# A minibinder for a Pseudomonas glutathione transferase

The binder covered a largely helical patch of Pseudomonas glutathione transferase, where exposed nonpolar side chains lay among charged and polar ones. Nothing described here was made or assayed; all structures and binding outcomes are predictions.

Target sequence: MPNNLKLVSHGLCPFVQRVAIALLEKNIAFERETIDLANKPEWFLAISPSGKVPLLIVGEEEESQTVLFESFPICEFIEDEYRQVPLHPTVPLKRAKHRAWMEFSTAAMGDAWGMINSTDKEGFVHKASELRGKLMKLDSALVAGPYFEGAEFSMVDVVMAPIFRFFEVLNSPVHNVVLDGLPRVEAWRQSLMTRPSVRQAVSADYSENLRKFLIDRSAYVVSDCPV

Starting binder: SKALRPENSNEENAAWLRSFFERQVEALREASEGLNAEKRREAREKFDRQYERFEESGFSEDAFVDLFFLALKLLNELQKAVDRLQ

Backbone model:
Amino acid sequence: MPNNLKLVSHGLCPFVQRVAIALLEKNIAFERETIDLANKPEWFLAISPSGKVPLLIVGEEEESQTVLFESFPICEFIEDEYRQVPLHPTVPLKRAKHRAWMEFSTAAMGDAWGMINSTDKEGFVHKASELRGKLMKLDSALVAGPYFEGAEFSMVDVVMAPIFRFFEVLNSPVHNVVLDGLPRVEAWRQSLMTRPSVRQAVSADYSENLRKFLIDRSAYVVSDCPV
Amino acid sequence: SKALRPENSNEENAAWLRSFFERQVEALREASEGLNAEKRREAREKFDRQYERFEESGFSEDAFVDLFFLALKLLNELQKAVDRLQ
């Protein structure tokens, strides 16, 4: 289907990044519509059941457009509709296992987001511990890299890449307390951060903008205070 | 235990944290080619003193959190000292 695709977006949203990476991996042309999440426009609220990004708007004409919401269903639509550069294995059992790891990554995203946004010592320690526990399970599941299942980039890589991008704003002790002793995860992170689709999913100033956002929230990871 | 885990006791997590702290201090010794020895000695003393407070507290959560943040603070100070050598 030669589609007009519009990704309704925000520059810091990790779930938007998942959709952008999938589109970029497949060389699919799309438009971005960036919205102000602090002042959501009426047109956005009118078409978004949850009031959240991402949305993928499919079609040219307003009366014939379909709006998709939730990053996983959007990514699955992209995989089903655009068969080039498959991001899922074809064997159903293996595909089911990959989808399970994608669900696992959503829980890990919550821990990572909670950790970097924490303004509370106990909350920070708890989230760092939760995140590390999940990364340990991923470390045990990883095979020889560079990606989750080896040489082939998959949807598991797509959904994990935004989590690893958060580490770009962490000082060395915070980075290390989460990743120490997890050599497969560390190698995986490095591979994902060099993948062109992952690099191109965000603006060149993403890390600067994330730091500004965290400073404005008084987050420990960007303060002079020890975190 | 080998890891910081939410299901571990504070005592188990602190034991891992001590091992982690020592591994990081050794990596910083290597990165500095042995320089900053006094800073590393002082950092170890501060950590060990806080670890004793954690033990004396009966392995309380509050004392664990204090130990955790002290470890990160000391490592950040050592990292900055190494960075100044470059």
């Amino acid at each position: 289907m030669p589609n007009n695709l519009k990704l309704v977006s925000h520059g810091l949203c990790p779930f938007v990044q998942r959709v952008a990476i999938a589109l970029l991996e497949k060389n699919i042309a799309f438009e971005r519509e960036t919205i102000d999440l602090a002042n959501k426009p009426e047109w956005f609220l009118a078409i978004s059941p949850s009031g959240k990004v991402p949305l993928l708007i499919v079609g040219e004409e307003e009366e014939s457009q379909t709006v998709l919401f939730e990053s996983f269903p959007i990514c699955e639509f992209i995989e089903d509709e655009y068969r080039q550069v498959p991001l899922h294995p074809t064997v159903p059992l293996k595909r089911a296992k990959h989808r399970a790891w994608m669900e696992f990554s959503t829980a890990a995203m919550g821990d990572a987001w909670g950790m970097i946004n924490s303004t509370d010592k106990e909350g920070f320690v708890h989230k760092a511990s939760e995140l590390r526990g999940k990364l340990m399970k991923l470390d045990s599941a990883l095979v020889a890299g560079p990606y989750f299942e080896g040489a082939e980039f998959s949807m598991v890589d797509v959904v994990m890449a935004p989590i690893f991008r958060f580490f770009e704003v962490l000082n060395s002790p915070v980075h290390n307390v989460v990743l120490d002793g997890l050599p497969r995860v560390e190698a995986w992170r490095q591979s994902l951060m060099t993948r062109p689709s992952v690099r191109q999913a965000v603006s060149a100033d993403y890390s600067e903008n994330l730091r500004k956002f965290l400073i404005d929230r008084s987050a420990y990871v960007v303060s002079d205070c020890p975190v | 235990s080998k890891a910081l885990r939410p299901e571990n006791s504070n005592e188990e997590n602190a034991a891992w944290l001590r091992s982690f702290f020592e591994r990081q201090v050794e990596a910083l010794r290597e990165a500095s080619e042995g320089l900053n020895a006094e800073k590393r000695r002082e950092a170890r003393e501060k950590f060990d003193r806080q670890y004793e407070r954690f033990e004396e507290s009966g392995f309380s959560e509050d004392a664990f959190v204090d130990l955790f943040f002290l470890a990160l603070k000391l490592l950040n100070e050592l990292q900055k000292a190494v960075d100044r050598l470059q």

The binder's third helix lay against the target's Phe124, Val125, Pro173 and Val177. Its first helix reached Arg132, Asn176, Val177 and Asp180, and its N-terminal loop met Ser129, Glu130 and Met136. Throughout, residues numbered up to 86 are the binder's, and higher numbers are the target's.

## 1. Positions 23 and 79

With glutamine in place of Arg23 and threonine in place of Gln79, the predicted complex appeared less stable than the starting one. Arg23, on the first helix, had formed a salt bridge with the target's Asp180, which the neutral glutamine only grazed. Position 79 was marginal before and after, so the lost charge pair seemed the likelier cause. The starting design was kept.

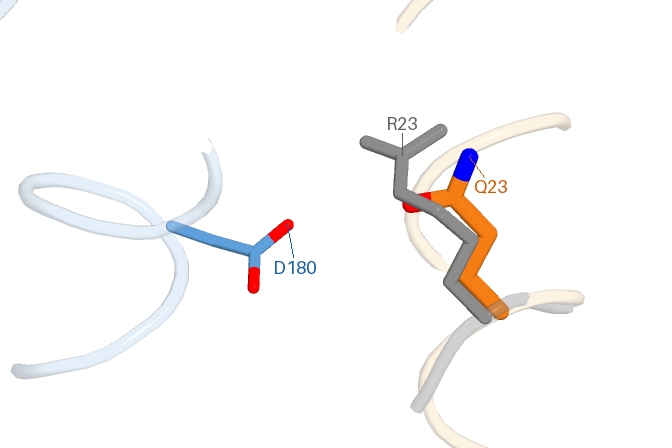
Glutamine in place of Arg23 beside Asp180, with the old side chain gray, the new one orange and the target blue. Here and below, any dashes link polar atoms that lie close in one sampled model; the discussion ignores those that don't recur across predictions.

## 2. Positions 69 and 79

For tyrosine in place of Phe69 and methionine in place of Gln79, predicted binding held about steady. On the third helix, Tyr69 kept the target's Lys121 and reached Tyr220 but gave up Phe124, Val125, Pro226 and Val227. Met79 settled against Ser172 and Pro173, and Asp66 gained a salt bridge with Lys121. Gains and losses may have cancelled, and the starting design stayed.

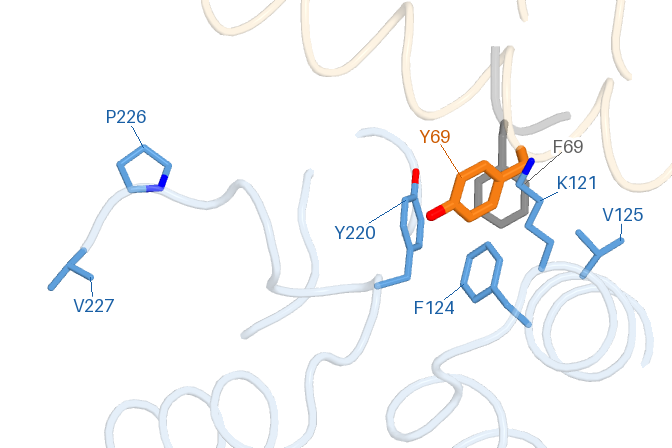
Tyrosine in place of Phe69, with the target's Lys121, Phe124, Val125 and Tyr220.

## 3. Positions 16, 64 and 65

The candidate with phenylalanine in place of Trp16 and tyrosines in place of Phe64 and Val65 was a far weaker predicted binder, with no reliable placement on the target. Trp16 had lain against Arg132 and Val177, Phe64 against Val125, and Val65 against Lys121, Glu122 and Val125. Shrinking the first ring or crowding Val125 could each have spoiled the fit. All three changes were dropped.

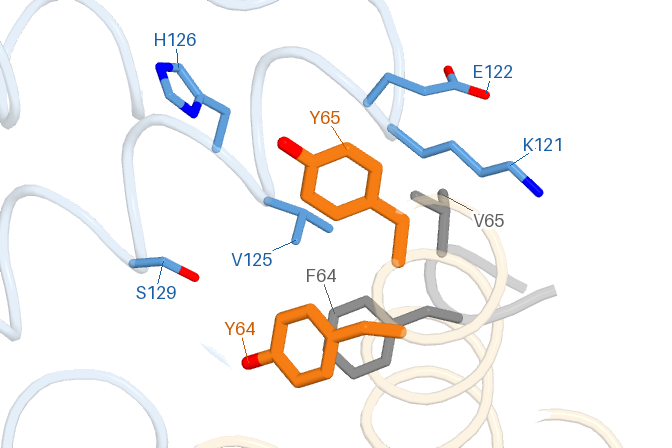
Tyrosines in place of Val65 and Phe64, near the target's Lys121, Glu122 and Val125.

## 4. Positions 3 and 30

Carrying glutamate in place of Ala3 and lysine in place of Glu30, the modelled complex appeared more stable. Glu3, in the loop, kept alanine's contact with the target's Met136 and added a salt bridge to Arg132, while Lys30 had no lasting contact. The new charge pair plausibly outweighed the packing lost by Arg5 on Met136, Phe64 on Val125 and Phe69 on Pro226, though it was not tried alone. This became the best design so far.

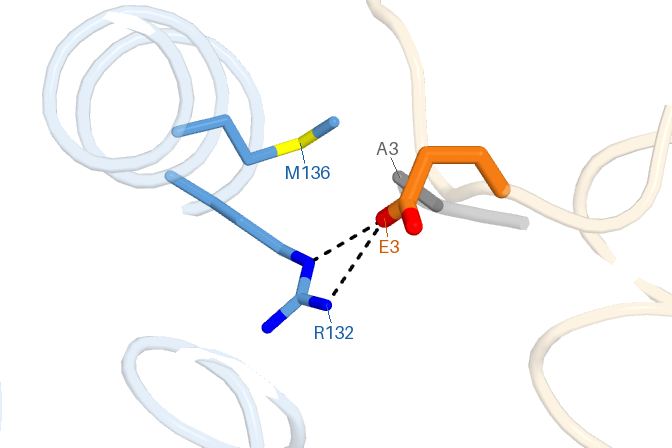
Glutamate in place of Ala3, beside the target's Arg132 and Met136.

## 5. Positions 65, 68 and 72

With isoleucine in place of Val65, tyrosine in place of Phe68 and glutamate in place of Leu72, predicted binding deteriorated sharply, and the candidate was set aside. Its pose was uncertain. Phe68 had covered the target's Phe124, Val125 and Val177, and Leu72 had met Pro173, Val177 and Val227. Burying a hydroxyl or a charge on such a greasy surface was probably costly, and the larger Ile65 may have contributed.

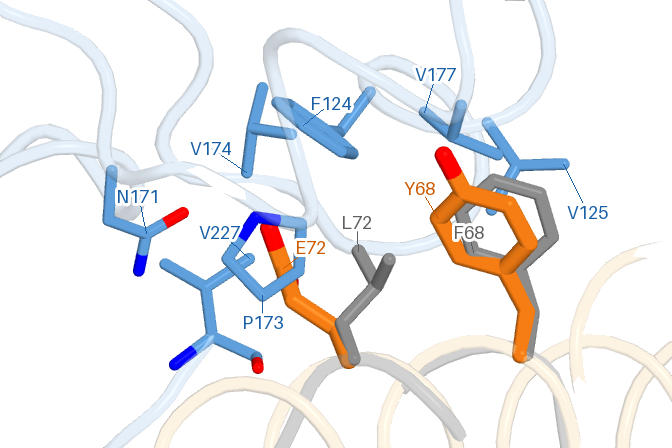
Glutamate in place of Leu72 and tyrosine in place of Phe68, overlaid on the earlier pose near Phe124, Pro173 and Val177.

## 6. Positions 16 and 79

Alanine in place of Trp16, with glycine in place of Gln79, gave a much weaker predicted binder that found no dependable pose. Alanine could hardly replace the broad ring lying on the target's Arg132 and Val177. Glycine removed the side chain touching Ser172 and may also have loosened the third helix. Neither change was kept.

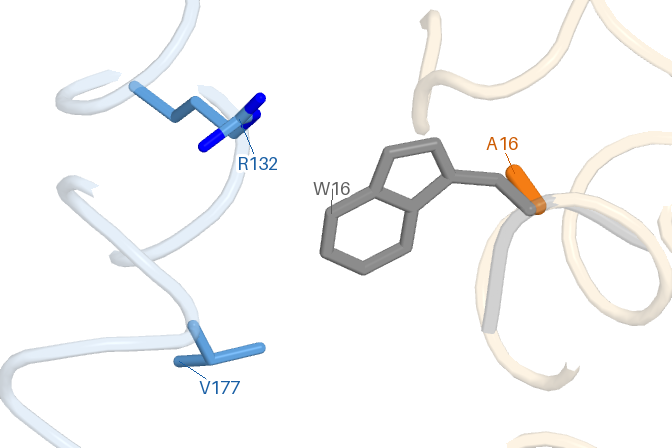
Alanine in place of Trp16, overlaid on the earlier pose beside Arg132 and Val177.

## 7. Positions 3 and 72

With threonine in place of Glu3 and phenylalanine in place of Leu72, the predicted complex appeared far less stable, and both changes were discarded. No clear binding arrangement emerged. Threonine could not form the salt bridge to the target's Arg132, and a rigid ring may have been too bulky for leucine's place against Pro173 and Val177.

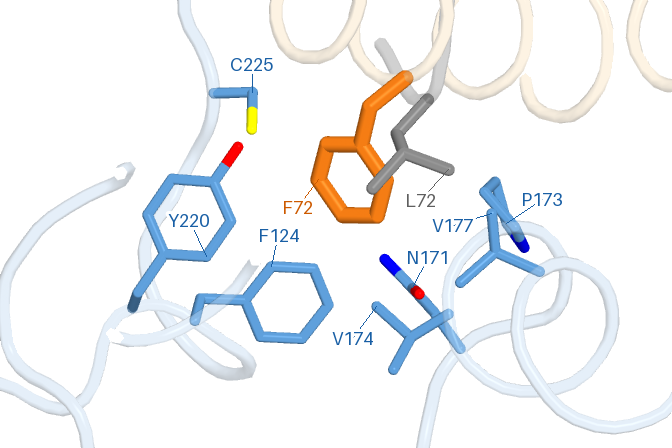
Phenylalanine in place of Leu72, among the target's Phe124, Pro173, Val174 and Val177.

## 8. Positions 23, 24 and 73

For tryptophan in place of Arg23, arginine in place of Gln24 and glycine in place of Lys73, predicted binding fell steeply, leaving no trustworthy pose. The changes removed Arg23's salt bridge to the target's Asp180 and replaced Gln24, which had hydrogen-bonded to Asn176 and Asp180. Lys73 had bonded to Val227 through its backbone, which glycine might have made too flexible. The effects could not be separated, and none of the changes went forward.

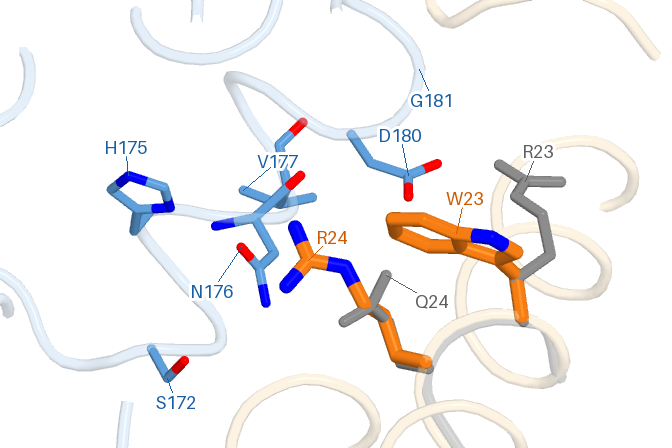
Arginine in place of Gln24 and tryptophan in place of Arg23, overlaid on the earlier pose near Asn176 and Asp180.

## 9. Positions 15 and 77

The candidate with glutamate in place of Ala15 and methionine in place of Glu77 was a stronger predicted binder and became the best design so far. Neither helical position touched the target consistently, before or after, so the contacts did not explain the gain.

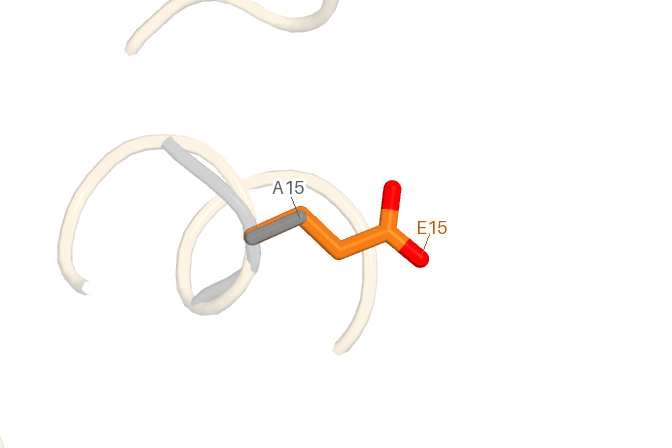
Glutamate in place of Ala15, with no target residue near enough to draw.

## 10. Positions 64 and 73

Carrying leucines in place of Phe64 and Lys73, the modelled complex appeared much less stable, and the candidate was dropped. Phe64 had brushed the target's Val125 and Lys73 had rested on Cys225, but neither leucine held a contact. Val65 also lost Glu122, and Leu72 lost Val177. The third helix may have sat less snugly, even though Asp62 was no longer close to the like-charged Glu122.

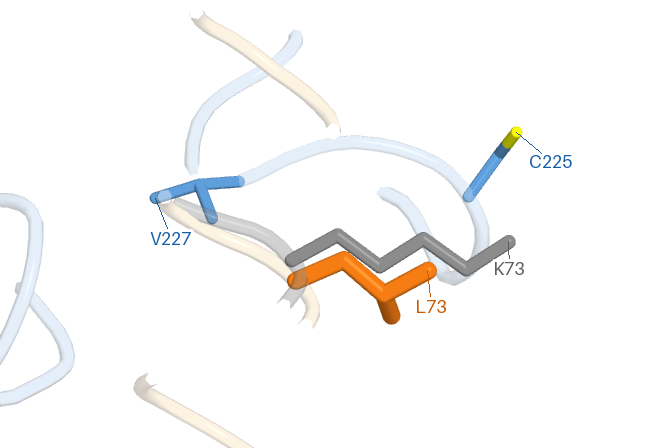
Leucine in place of Lys73, near the target's Cys225 and Val227.

## 11. Positions 11, 24 and 69

With arginine in place of Glu11, arginine in place of Gln24 and valine in place of Phe69, predicted binding improved, giving a new best design so far. Arg24 still lay against the target's Asn176 and exchanged glutamine's hydrogen bonds for a salt bridge with Asp180. Val69 kept Lys121 and traded Phe124 and Val227 for Tyr220, while Asp66 paired with Lys121. Position 11 stayed out of steady contact. The added charge pairs may have helped, although no single change could be credited.

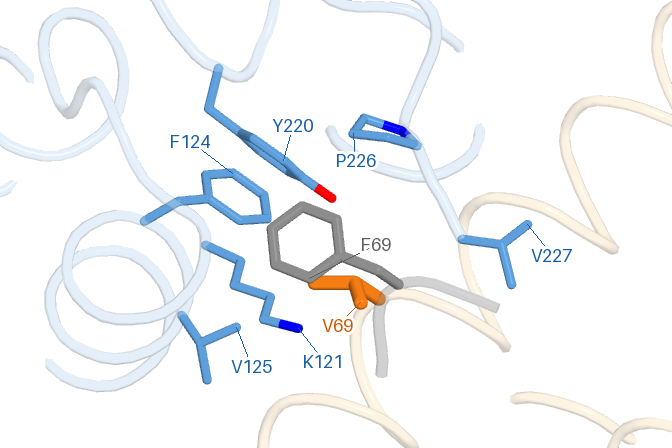
Valine in place of Phe69, with the target's Lys121, Phe124, Tyr220 and Val227.

## 12. Positions 4 and 20

Phenylalanine in place of Leu4, with glutamate in place of Phe20, made a far weaker predicted binder whose position was unresolved. Leu4 had touched the target's Ser129 and Arg132, and Phe20 had covered Asn176, Val177 and Asp180. Glutamate there would remove nonpolar packing and bring a negative charge near Asp180, a plausible cause, though the bulkier loop residue could also have mattered. Both changes were rejected.

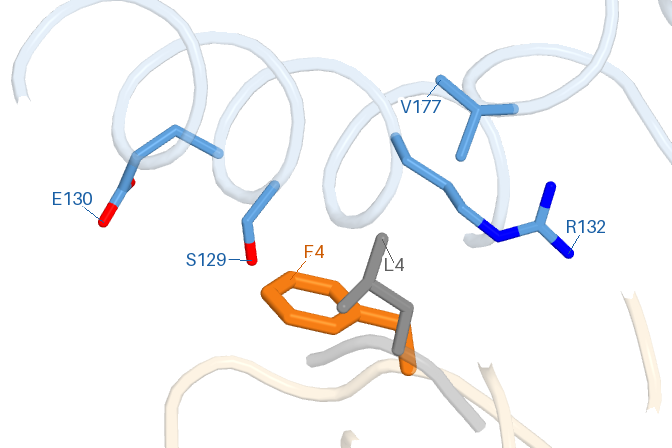
Phenylalanine in place of Leu4, overlaid on the earlier pose near Ser129, Glu130 and Arg132.

## 13. Positions 3 and 4

With methionine in place of Glu3 and threonine in place of Leu4, the predicted complex appeared about as stable as the best design so far, which was retained. Both positions lost their hold on the target, including the salt bridge to Arg132. Pro6 left Glu130 and Arg24 lost its bridge to Asp180, while Asp62 moved clear of Glu122. Less repulsion may have compensated, but the contacts did not fully explain the tie.

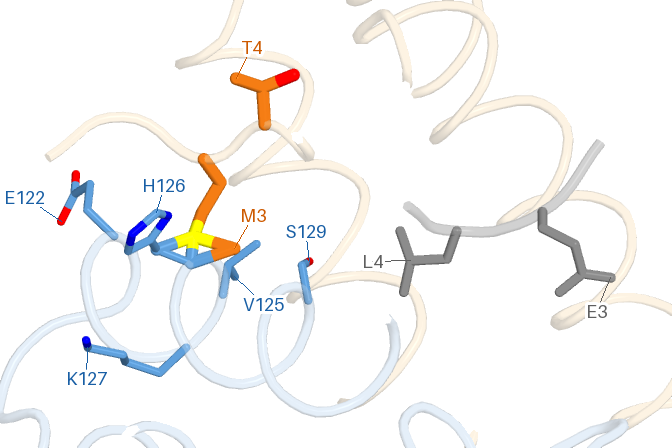
Methionine in place of Glu3 and threonine in place of Leu4, with the earlier binder overlaid on the new pose near Val125, His126 and Ser129.

## 14. Positions 65 and 76

For histidines in place of Val65 and Asn76, predicted binding worsened greatly, with no settled pose, and neither was kept. Val65 had fitted against the target's Lys121, Glu122 and Val125, whereas Asn76 had only skimmed Asn171 and Pro173. Every candidate that enlarged position 65 fared badly, suggesting limited room, although each carried other changes.

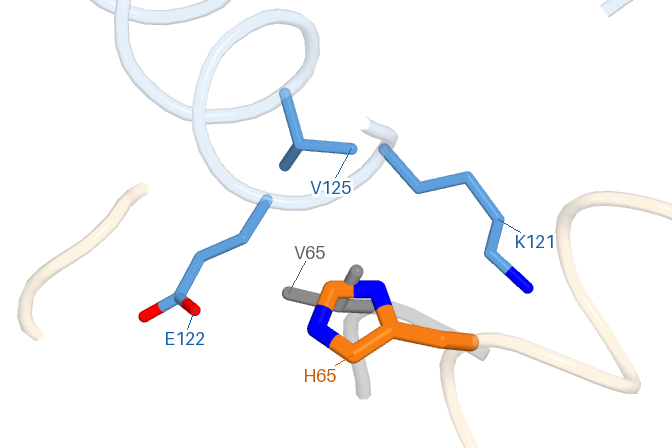
Histidine in place of Val65, beside the target's Lys121, Glu122 and Val125.

## 15. Positions 66 and 68

The candidate with isoleucine in place of Asp66 and leucine in place of Phe68 was a much weaker predicted binder and was abandoned. It could not be placed with confidence. Isoleucine removed the charge paired with the target's Lys121, and leucine probably covered Phe124, Val125 and Val177 less fully than the aromatic ring had.

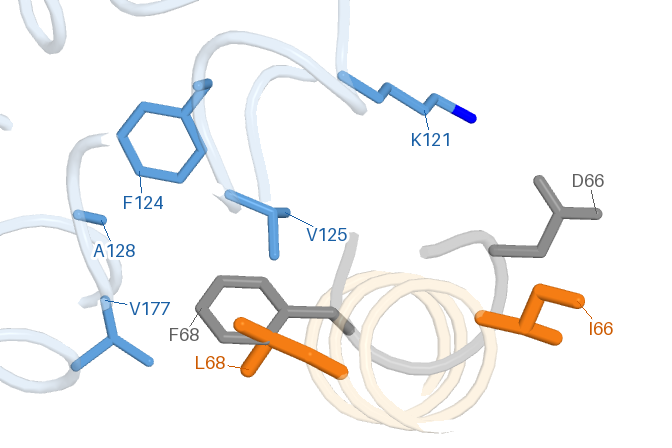
Leucine in place of Phe68 and isoleucine in place of Asp66, near the target's Lys121, Phe124, Val125 and Val177.

## 16. Positions 24, 69 and 75

Carrying alanines in place of Arg24 and Val69 and aspartate in place of Leu75, the modelled complex appeared far less stable and had no well-defined pose. The alanines removed a salt bridge to the target's Asp180 and trimmed the side chain against Lys121 and Tyr220. Aspartate put a charge where leucine had met the nonpolar Pro173. Any of these could have hurt, and none was adopted.

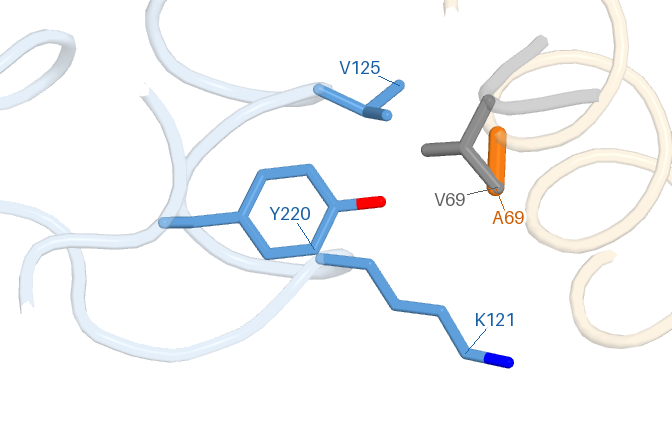
Alanine in place of Val69, overlaid on the earlier pose near Lys121, Val125 and Tyr220.

## 17. Positions 24 and 69

With glutamine in place of Arg24 and tyrosine in place of Val69, predicted binding declined, so the best design so far stood. Gln24 hydrogen-bonded to the target's Asn176 and Asp180 but could not form the salt bridge. Tyr69 touched Lys121 and Tyr220 as valine had, and Glu61 came close to the like-charged Glu122. Poorer charge matching was a plausible explanation.

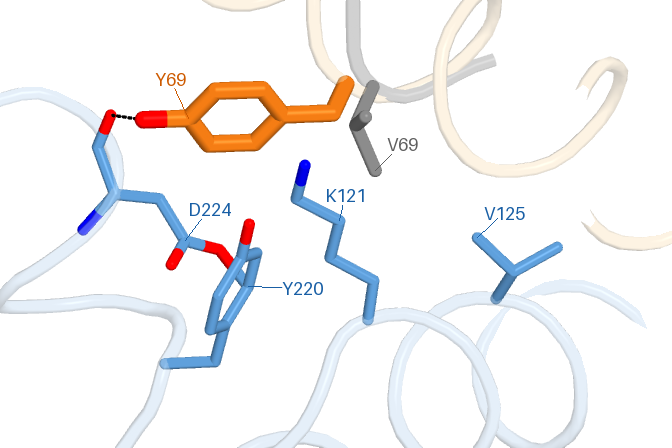
Tyrosine in place of Val69, with the target's Lys121, Val125, Tyr220 and Asp224.

## The final design and what the target wants

The best design overall was candidate 11, which also carried the changes from candidates 4 and 9. It was predicted to bind far better than the starting design, with a confidently modelled interface.

Final binder: SKELRPENSNRENAEWLRSFFERRVEALRKASEGLNAEKRREAREKFDRQYERFEESGFSEDAFVDLFVLALKLLNMLQKAVDRLQ

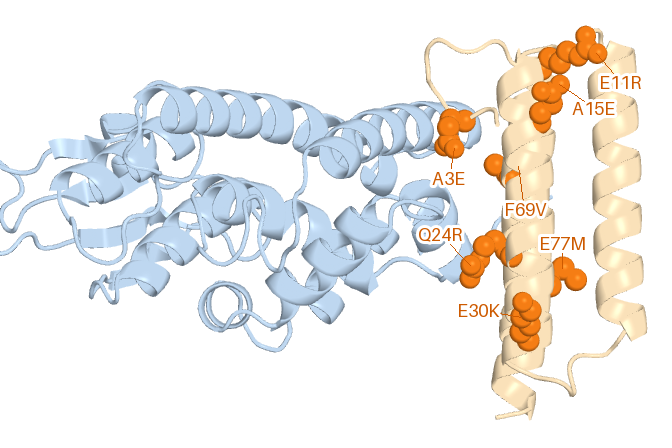
The final complex, with the target pale blue, the binder pale orange and side chains that differ from the start as orange spheres.

Because changes always came in groups, each positional preference remained an inference. The predictions favored a nonpolar core over the target's Phe124, Val125, Pro173 and Val177, made of large aromatics at binder positions 16, 20 and 68, leucines at 72 and 75, and a compact valine at 65. Position 69, against Lys121 and Tyr220, seemed more tolerant, with valine in the best design.

Around that core, the predictions favored complementary charges: arginines at 23 and 24 for the target's Asp180, aspartate at 66 for Lys121 and, less firmly, glutamate at 3 for Arg132. They disfavored candidates that put acids into the core, shrank its aromatics, enlarged positions 65 or 72, or replaced Lys73. Added negative charge near the target's Glu122, where the binder's Asp62 already sat, also looked worth avoiding.